A minibinder against the beta subunit of an aromatic-ring-hydroxylating dioxygenase

The starting design was a 65-residue minibinder that laid two helices against its target, the aromatic-ring-hydroxylating dioxygenase subunit beta from Alphaproteobacteria.

Target sequence: MTKNNRSGDNQSAFGELLFVREVEQFLFYEVGLLDDRRFEDWTDLFTEDGYYWAPAEINQPDPASGVSLFFDDVPMMRIRFARLRHPRVHSQIPPSRTSHSISNVTAKRSGTGDRVEVEARFQMLDYRPGHDQRAFGGKYEYVLSRGDGGRFRIASKKAVIINCDDVHLPVAVPF

Starting binder: NYYYDEFSSEDDPIKQILYILMKYYQYMYAKYWFKSKDNGKDPKYEAKKKYYYDLYAIAFNLLYQ

A model of the two together, with the target as the first chain:
């Protein structure tokens, strides 16, 4: 007996489960690159005009409306990470160790084609040997695109930490 | 500890000024990044974007060397 409407419903339901799981796996991979200090691979996840933004105010509407903790496009990411790897950069000797955790992932397809809007919550531990361990937490907002070959790319990543408007000591690894 | 002092700007007014300048240049870079994108990468906005990019990089290097 060949499948019909019931089979189509099951394939659609599995398709939606696989979609959400695929997004989750990408987010886990994305922050895993940071934790593994694979910064060049992390940068390569962004689209050509992609950017990473961590605002310094909870309700900051865009990077151009105020100061940010981070605002890096791809060229700026490459400069930042080249500096972190330089053997004479004393602020990363010994290097920072991080652990990112992601939860509460939601994803929806944009009506404009291949875009996916993602929200998540995250926690990050940041430890530099000889210093107190720091903990950060907050919200991620992504716009992802699906390029040729079906791979996700990051058009934008926004990371809002709950204390973003506090005075922070420098943070070497992105949220 | 030299690394510790370089990361802390609270007790060094020169580092506090550099931090403020670095953040101002980042803000101006973002401003012209969007102006350029919204105006077809007009060369005058690209030039402003590069100007503040270079200032940010200088301030960053001075603060974290």
């Amino acid at each position: 007996m060949t499948k019909n409407n019931r089979s189509g419903d099951n394939q659609s339901a599995f398709g939606e489960l696989l979609f959400v799981r695929e997004v989750e796996q990408f987010l886990f991979y994305e922050v895993g690159l940071l934790d593994d200090r694979r910064f060049e691979d992390w940068t390569d996840l962004f689209t050509e005009d992609g950017y990473y933004w961590a605002p310094a105010e909870i309700n900051q509407p865009d990077p151009a409306s105020g100061v940010s903790l981070f605002f890096d496009d791809v060229p700026m990411m490459r400069i930042r990470f080249a500096r972190l790897r330089h053997p004479r950069v004393h602020s990363q000797i010994p290097p920072s160790r991080t652990s990112h955790s992601i939860s509460n992932v939601t994803a929806k397809r944009s009506g404009t084609g291949d875009r996916v809007e993602v929200e998540a919550r995250f926690q990050m531990l940041d430890y530099r040997p000889g210093h107190d361990q720091r903990a950060f937490g907050g919200k991620y907002e992504y716009v992802l695109s699906r390029g040729d070959g079906g791979r996700f790319r990051i058009a934008s990543k926004k990371a809002v930490i709950i204390n973003c408007d506090d005075v922070h000591l420098p943070v070497a690894v992105p949220f | 500890n030299y690394y510790y002092d370089e990361f802390s700007s609270e007790d060094d007014p020169i580092k506090q000024i550099l931090y403020i300048l670095m953040k101002y240049y980042q803000y101006m870079y973002a401003k012209y990044w969007f102006k350029s994108k919204d105006n077809g990468k007009d060369p005058k906005y690209e030039a402003k974007k590069k100007y503040y990019y270079d200032l940010y990089a200088i301030a960053f290097n001075l603060l974290y060397q």

On the binder's first helix, K23 and Q26 hydrogen-bonded to the target's backbone, and Y27 rested on a target loop. Further along, Y29, A30, W33 and F34 gathered around target F71, on a strand. The second helix set Y53, Y56 and F60 against a target helix bearing M76, I79, R80 and R83.

All structures and outcomes here came from computing and comparing models of the complex, with nothing measured. Each design made one or more swaps in the incumbent, the best binder up to that point.

1. The first design swapped Q to H at position 26, and predicted affinity fell. The glutamine, on the first helix, had hydrogen-bonded to the backbone of target S68 and touched target F71. With histidine, the binder could not be placed reliably, perhaps because the stiffer ring could not reproduce that bond.

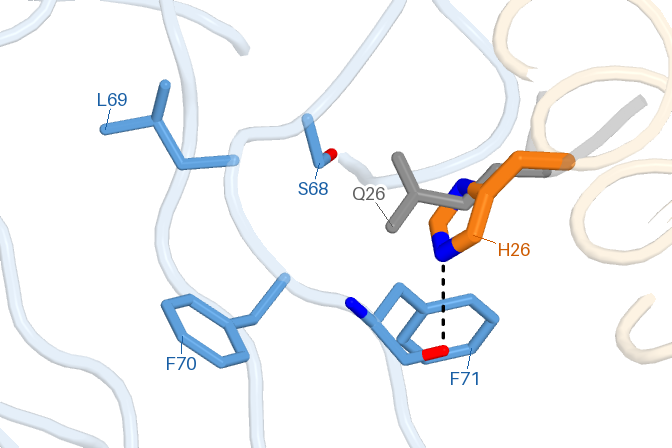
Q to H at position 26 near target S68, L69, F70 and F71, with the old side chain gray, the new one orange and the target's residues blue. These views use one predicted model apiece and draw its polar contacts as dashes; the text goes by what most predictions agree on, which may be fewer bonds.

2. Swapping E to H at position 6 left predicted affinity about level. This loop residue went from grazing target S91 to resting on target L169. The new contact brought no evident benefit, and the starting design remained the incumbent.

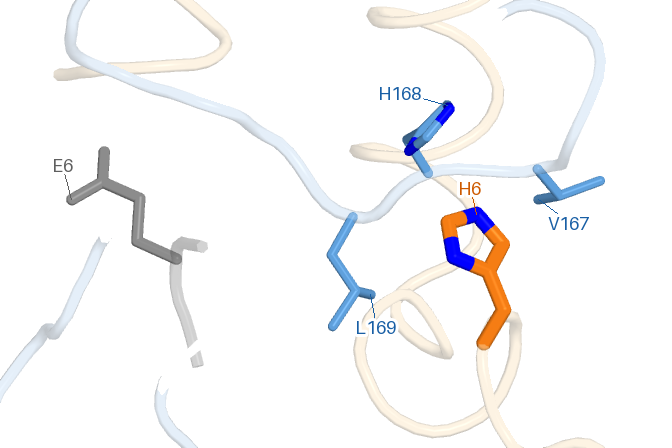
E to H at position 6 near target V167, H168 and L169, with the old binder laid onto the new pose.

3. With A to Q at position 30, predicted affinity fell. Alanine's methyl group, on the first helix, had nestled against target P63 and F71. The new design had no dependable pose, but a long polar side chain was plausibly a poor match for that close, nonpolar spot.

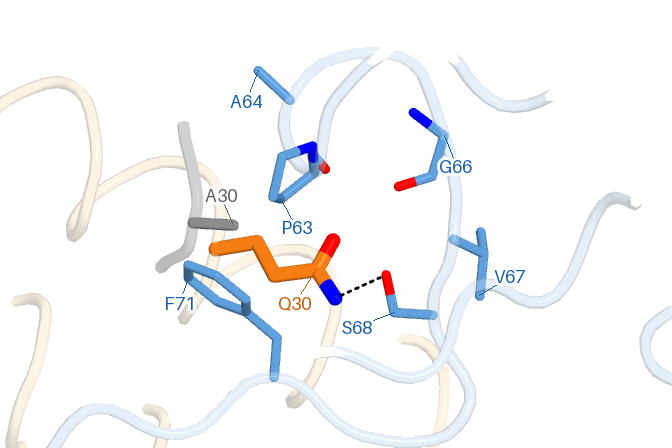
A to Q at position 30, with target P63, A64, S68 and F71 among the residues drawn.

4. Next came K to R at position 31, and predicted affinity rose. Lysine had only brushed A64 in the target loop, whereas arginine settled against it. Both are positively charged, so the gain may have come from arginine's longer reach and broad, flat end. This design became the incumbent.

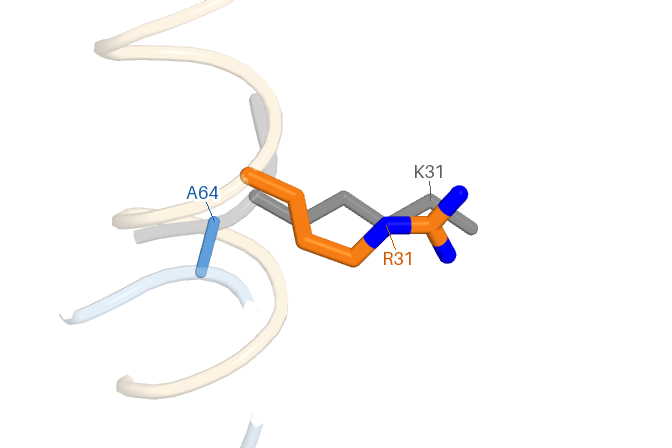
K to R at position 31 beside target A64.

5. This design combined N to F at position 1, Q to F at position 26, A to H at position 30 and F to Q at position 60. Predicted affinity fell sharply. Binder N1 had made no lasting contact, but Q26 had bonded to the backbone of target S68, A30 had sat against target P63 and F71, and F60 had lain along target R80 and R83. No trustworthy pose emerged, and the loss could not be assigned to any one swap.

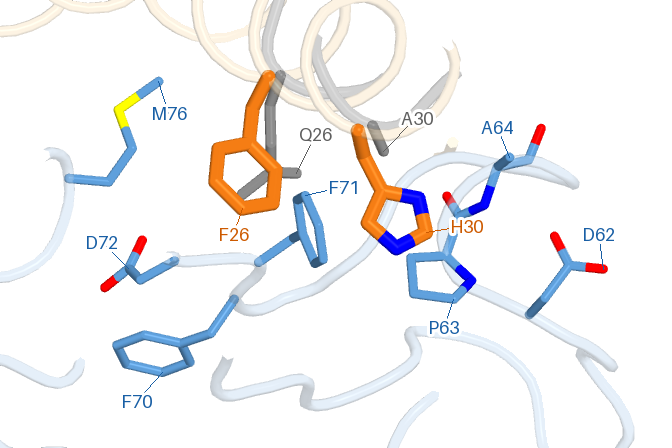
A to H at position 30 and Q to F at position 26, laid onto the earlier design's pose near target P63, F71 and M76.

6. After Y to N at position 4, predicted affinity hardly moved. The tyrosine had leaned on target R128, while asparagine only skimmed target V167. The aromatic ring in this binder loop seemed dispensable, though the swap was not kept.

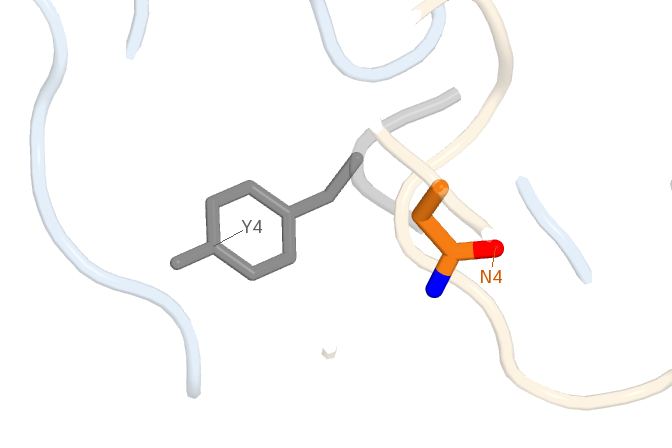
Y to N at position 4, with the old binder laid onto the new pose and no target residue close enough to draw.

7. A to Y at position 30 brought a steep fall in predicted affinity. Tyrosine hydrogen-bonded to the backbone of target F71 and D73 and reached target M76, but gave up alanine's contact with target P63. The binder shifted, and its K23 lost hold of target V67 and the S68 backbone. Making room for the ring apparently cost more than the new bonds returned.

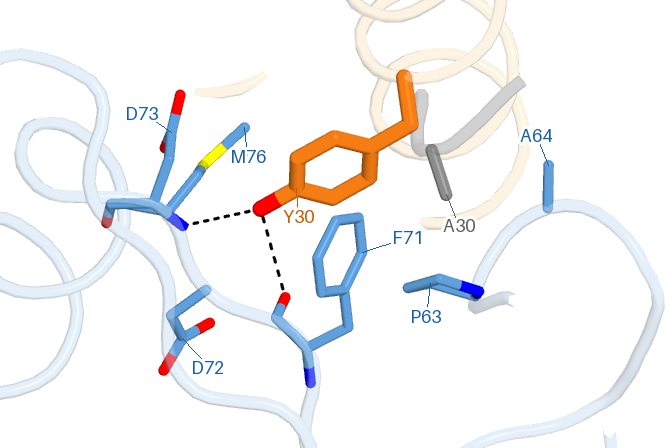
A to Y at position 30 among target P63, F71, D73 and M76.

8. Four swaps came together: F to Y at position 7, Y to A at position 29, Y to F at position 56 and F to Y at position 60. Predicted affinity fell far, and the binder's placement became uncertain. Position 29 lost a ring that had covered target F71 and M76, along with a hydroxyl bonded to target D73, and position 56 lost its means of bonding to target R80. The other swaps added hydroxyls to rings that had met target P170 and V171 (position 7) and R80 and R83 (position 60). Removing Y29 was a reasonable suspect, but it was not tested alone.

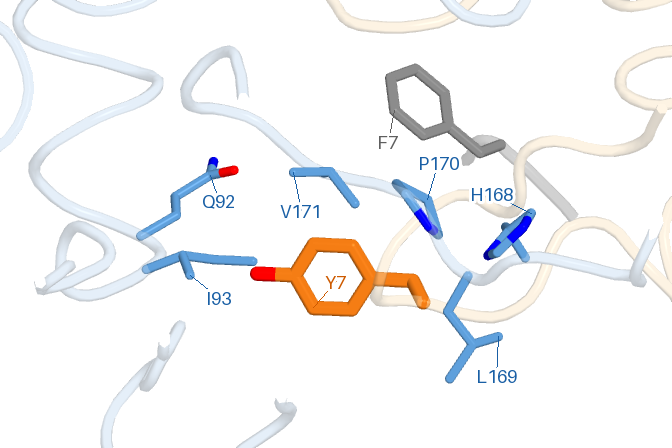
F to Y at position 7, laid onto the earlier design's pose near target I93, L169, P170 and V171.

9. When the swap was R to S at position 31, predicted affinity fell. Serine scarcely reached target A64 and the pose moved, taking binder K23 off the backbone of target L69 and binder Q26 off target F71. Together with the lysine comparison, this suggested that a firm contact on A64 helped seat the first helix.

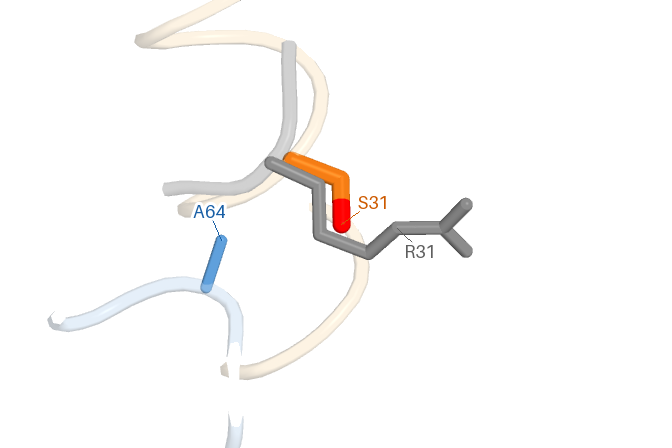
R to S at position 31 beside target A64.

10. The next design carried A to V at position 30, and its predicted affinity fell. Valine kept target P63 and F71 and added A64, but the binder moved. Its K49 gained a salt bridge with target D73, while its K23 lost the backbone bond to target L69. Even a small branched side chain seemed to crowd this spot.

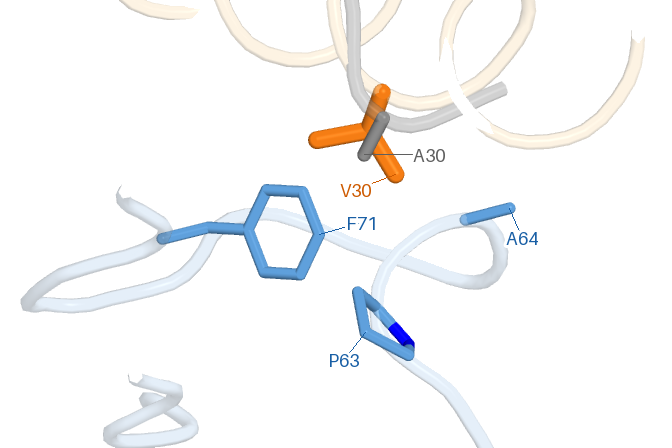
A to V at position 30 with target P63, A64 and F71.

11. With Y to M at position 53, predicted affinity rose. On the second helix, tyrosine had spanned target P75, M76 and I79, whereas methionine rested on I79. A flexible, nonpolar side chain may have suited this greasy patch better than a ring with a polar hydroxyl, though the contacts alone did not explain the gain. The swap joined R31 in the incumbent.

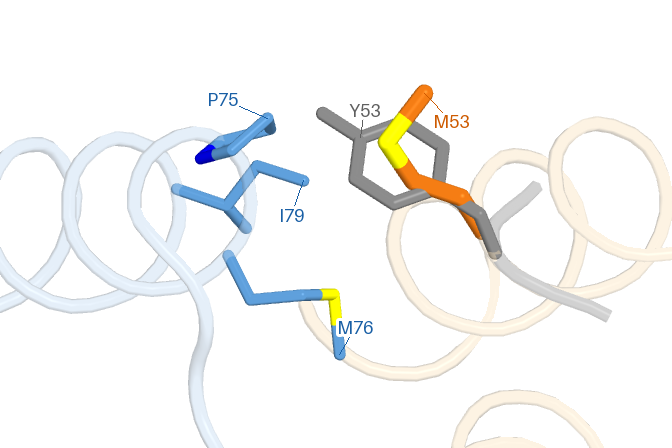
Y to M at position 53 against target P75, M76 and I79.

12. This design joined N to D at position 1, Y to V at position 29, F to Y at position 34 and Q to Y at position 65. Predicted affinity fell heavily, and no pose could be trusted. Neither end of the binder had held a stable contact, so the middle swaps were the likelier causes. Valine could not replace the hydrogen bond from binder Y29 to target D73, and position 34 gained a hydroxyl on a ring that had been tucked against target Y51, P63 and F71. Their effects could not be separated.

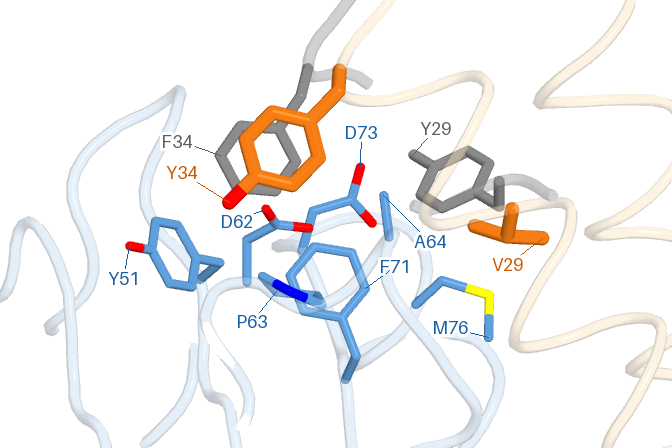
F to Y at position 34 and Y to V at position 29 near target Y51, P63, F71, D73 and M76.

13. For A to L at position 30, the fall in predicted affinity was large. Leucine touched target P63 and F71 as alanine had, but the binder was displaced. Its K23 lost the bond to target L69, and its Y27 left target G66 and V67. As with valine, nonpolar chemistry did not appear to make up for extra bulk.

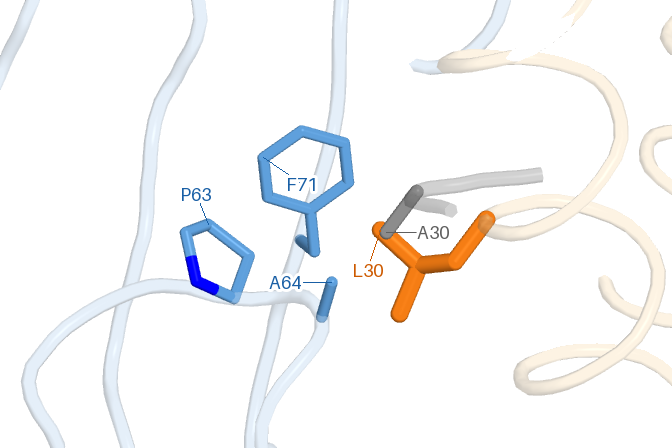
A to L at position 30 with target P63, A64 and F71.

14. Then came Y to W at position 27, and predicted affinity rose. Tryptophan kept tyrosine's contacts with target G66 and V67, extended onto A64 and hydrogen-bonded to that residue's backbone. The pose adjusted, bringing binder W33 onto target D49 and binder F60 onto target R80. A broad ring with an NH donor probably suited this loop, whose small residues leave the backbone accessible. The incumbent took on W27.

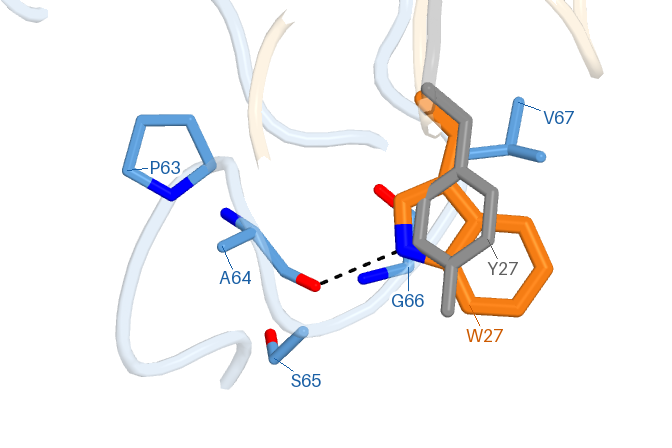
Y to W at position 27 along target P63, A64, S65, G66 and V67.

15. This design combined E to Q at position 6, F to R at position 7, M to F at position 53 and Y to F at position 56. Predicted affinity rose. In a shifted pose, binder Q6 rested on target I93, where the glutamate had only grazed target L169 and P170. Binder R7 lightly touched the target, replacing a ring that by then had no steady partner. Binder F53 added target P75 to methionine's contacts, by then M76 and I79, while binder F56 kept target M76 but gave up I79 and the hydrogen bond to R80. Rings without hydroxyls may have suited the nonpolar patch, but no swap could be credited alone. All four entered the incumbent.

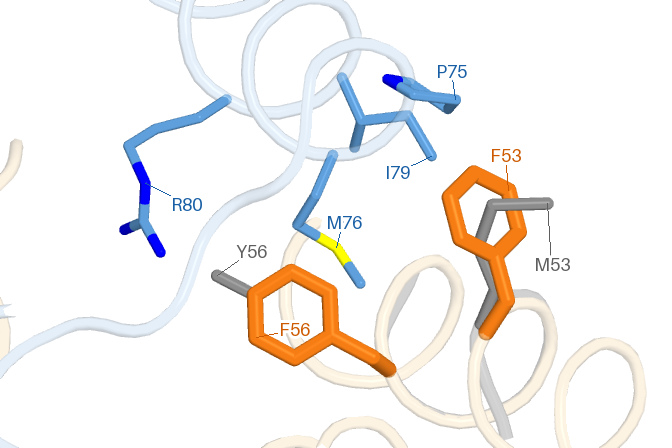
M to F at position 53 and Y to F at position 56 against target P75, M76, I79 and R80.

16. With W to N at position 33, predicted affinity fell steeply. Tryptophan had stretched from the first helix across target Y51, F71 and D73 and hydrogen-bonded to D73, which asparagine only just reached. The binder slid, its K23 losing the backbone bonds and its Y29 leaving target F71. Asparagine can also donate a hydrogen bond, so the ring's reach and surface were probably what had anchored the helix. The incumbent stood.

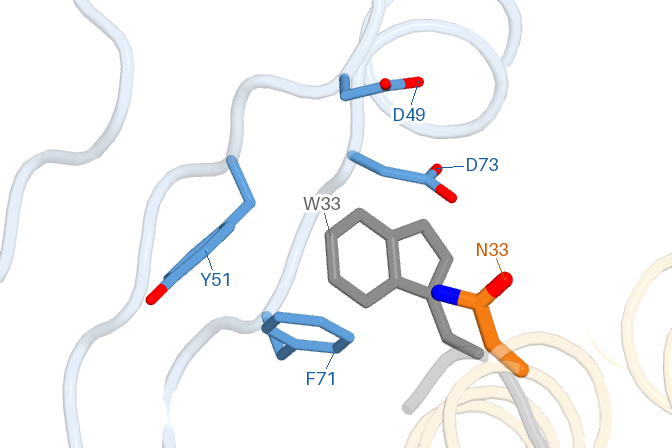
W to N at position 33 near target D49, Y51, F71 and D73.

The best overall was design 15, with a confidently modelled interface and a predicted affinity far above that of the start. It differed from the starting binder in carrying Q6, R7, W27, R31, F53 and F56.

Final binder: NYYYDQRSSEDDPIKQILYILMKYYQWMYARYWFKSKDNGKDPKYEAKKKYYFDLFAIAFNLLYQ

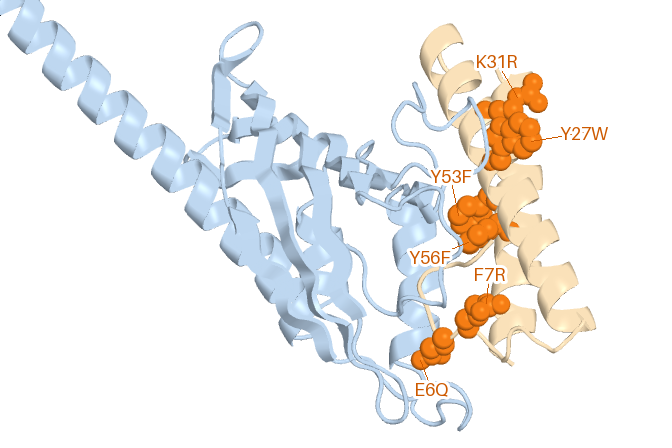
The whole final complex, with the target pale blue, the binder pale orange and the side chains that differ from the start as orange spheres.

The predictions favored a first helix fitted closely around target F71. That meant a small alanine at binder position 30 amid the aromatic Y29, W33 and F34, with Y29 and W33 hydrogen-bonding to target D73. Of those three rings, only W33 was tested alone. Along the target's loop from A64 to S68, the predictions preferred a broad tryptophan at binder position 27, a long arginine at 31 and glutamine over histidine at 26. Binder K23 was never swapped, but its bonds to the target backbone repeatedly broke in poorer designs.

On the second helix, the predictions favored nonpolar side chains facing target P75, M76 and I79: methionine over tyrosine at position 53 and, within a combined change, phenylalanine at 53 and 56. Single swaps at binder loop positions 4 and 6 made little difference. The changes to avoid, by these predictions, were enlarging position 30 and shortening 31 or 33. New contacts did not help when the first helix lost its seat in making them.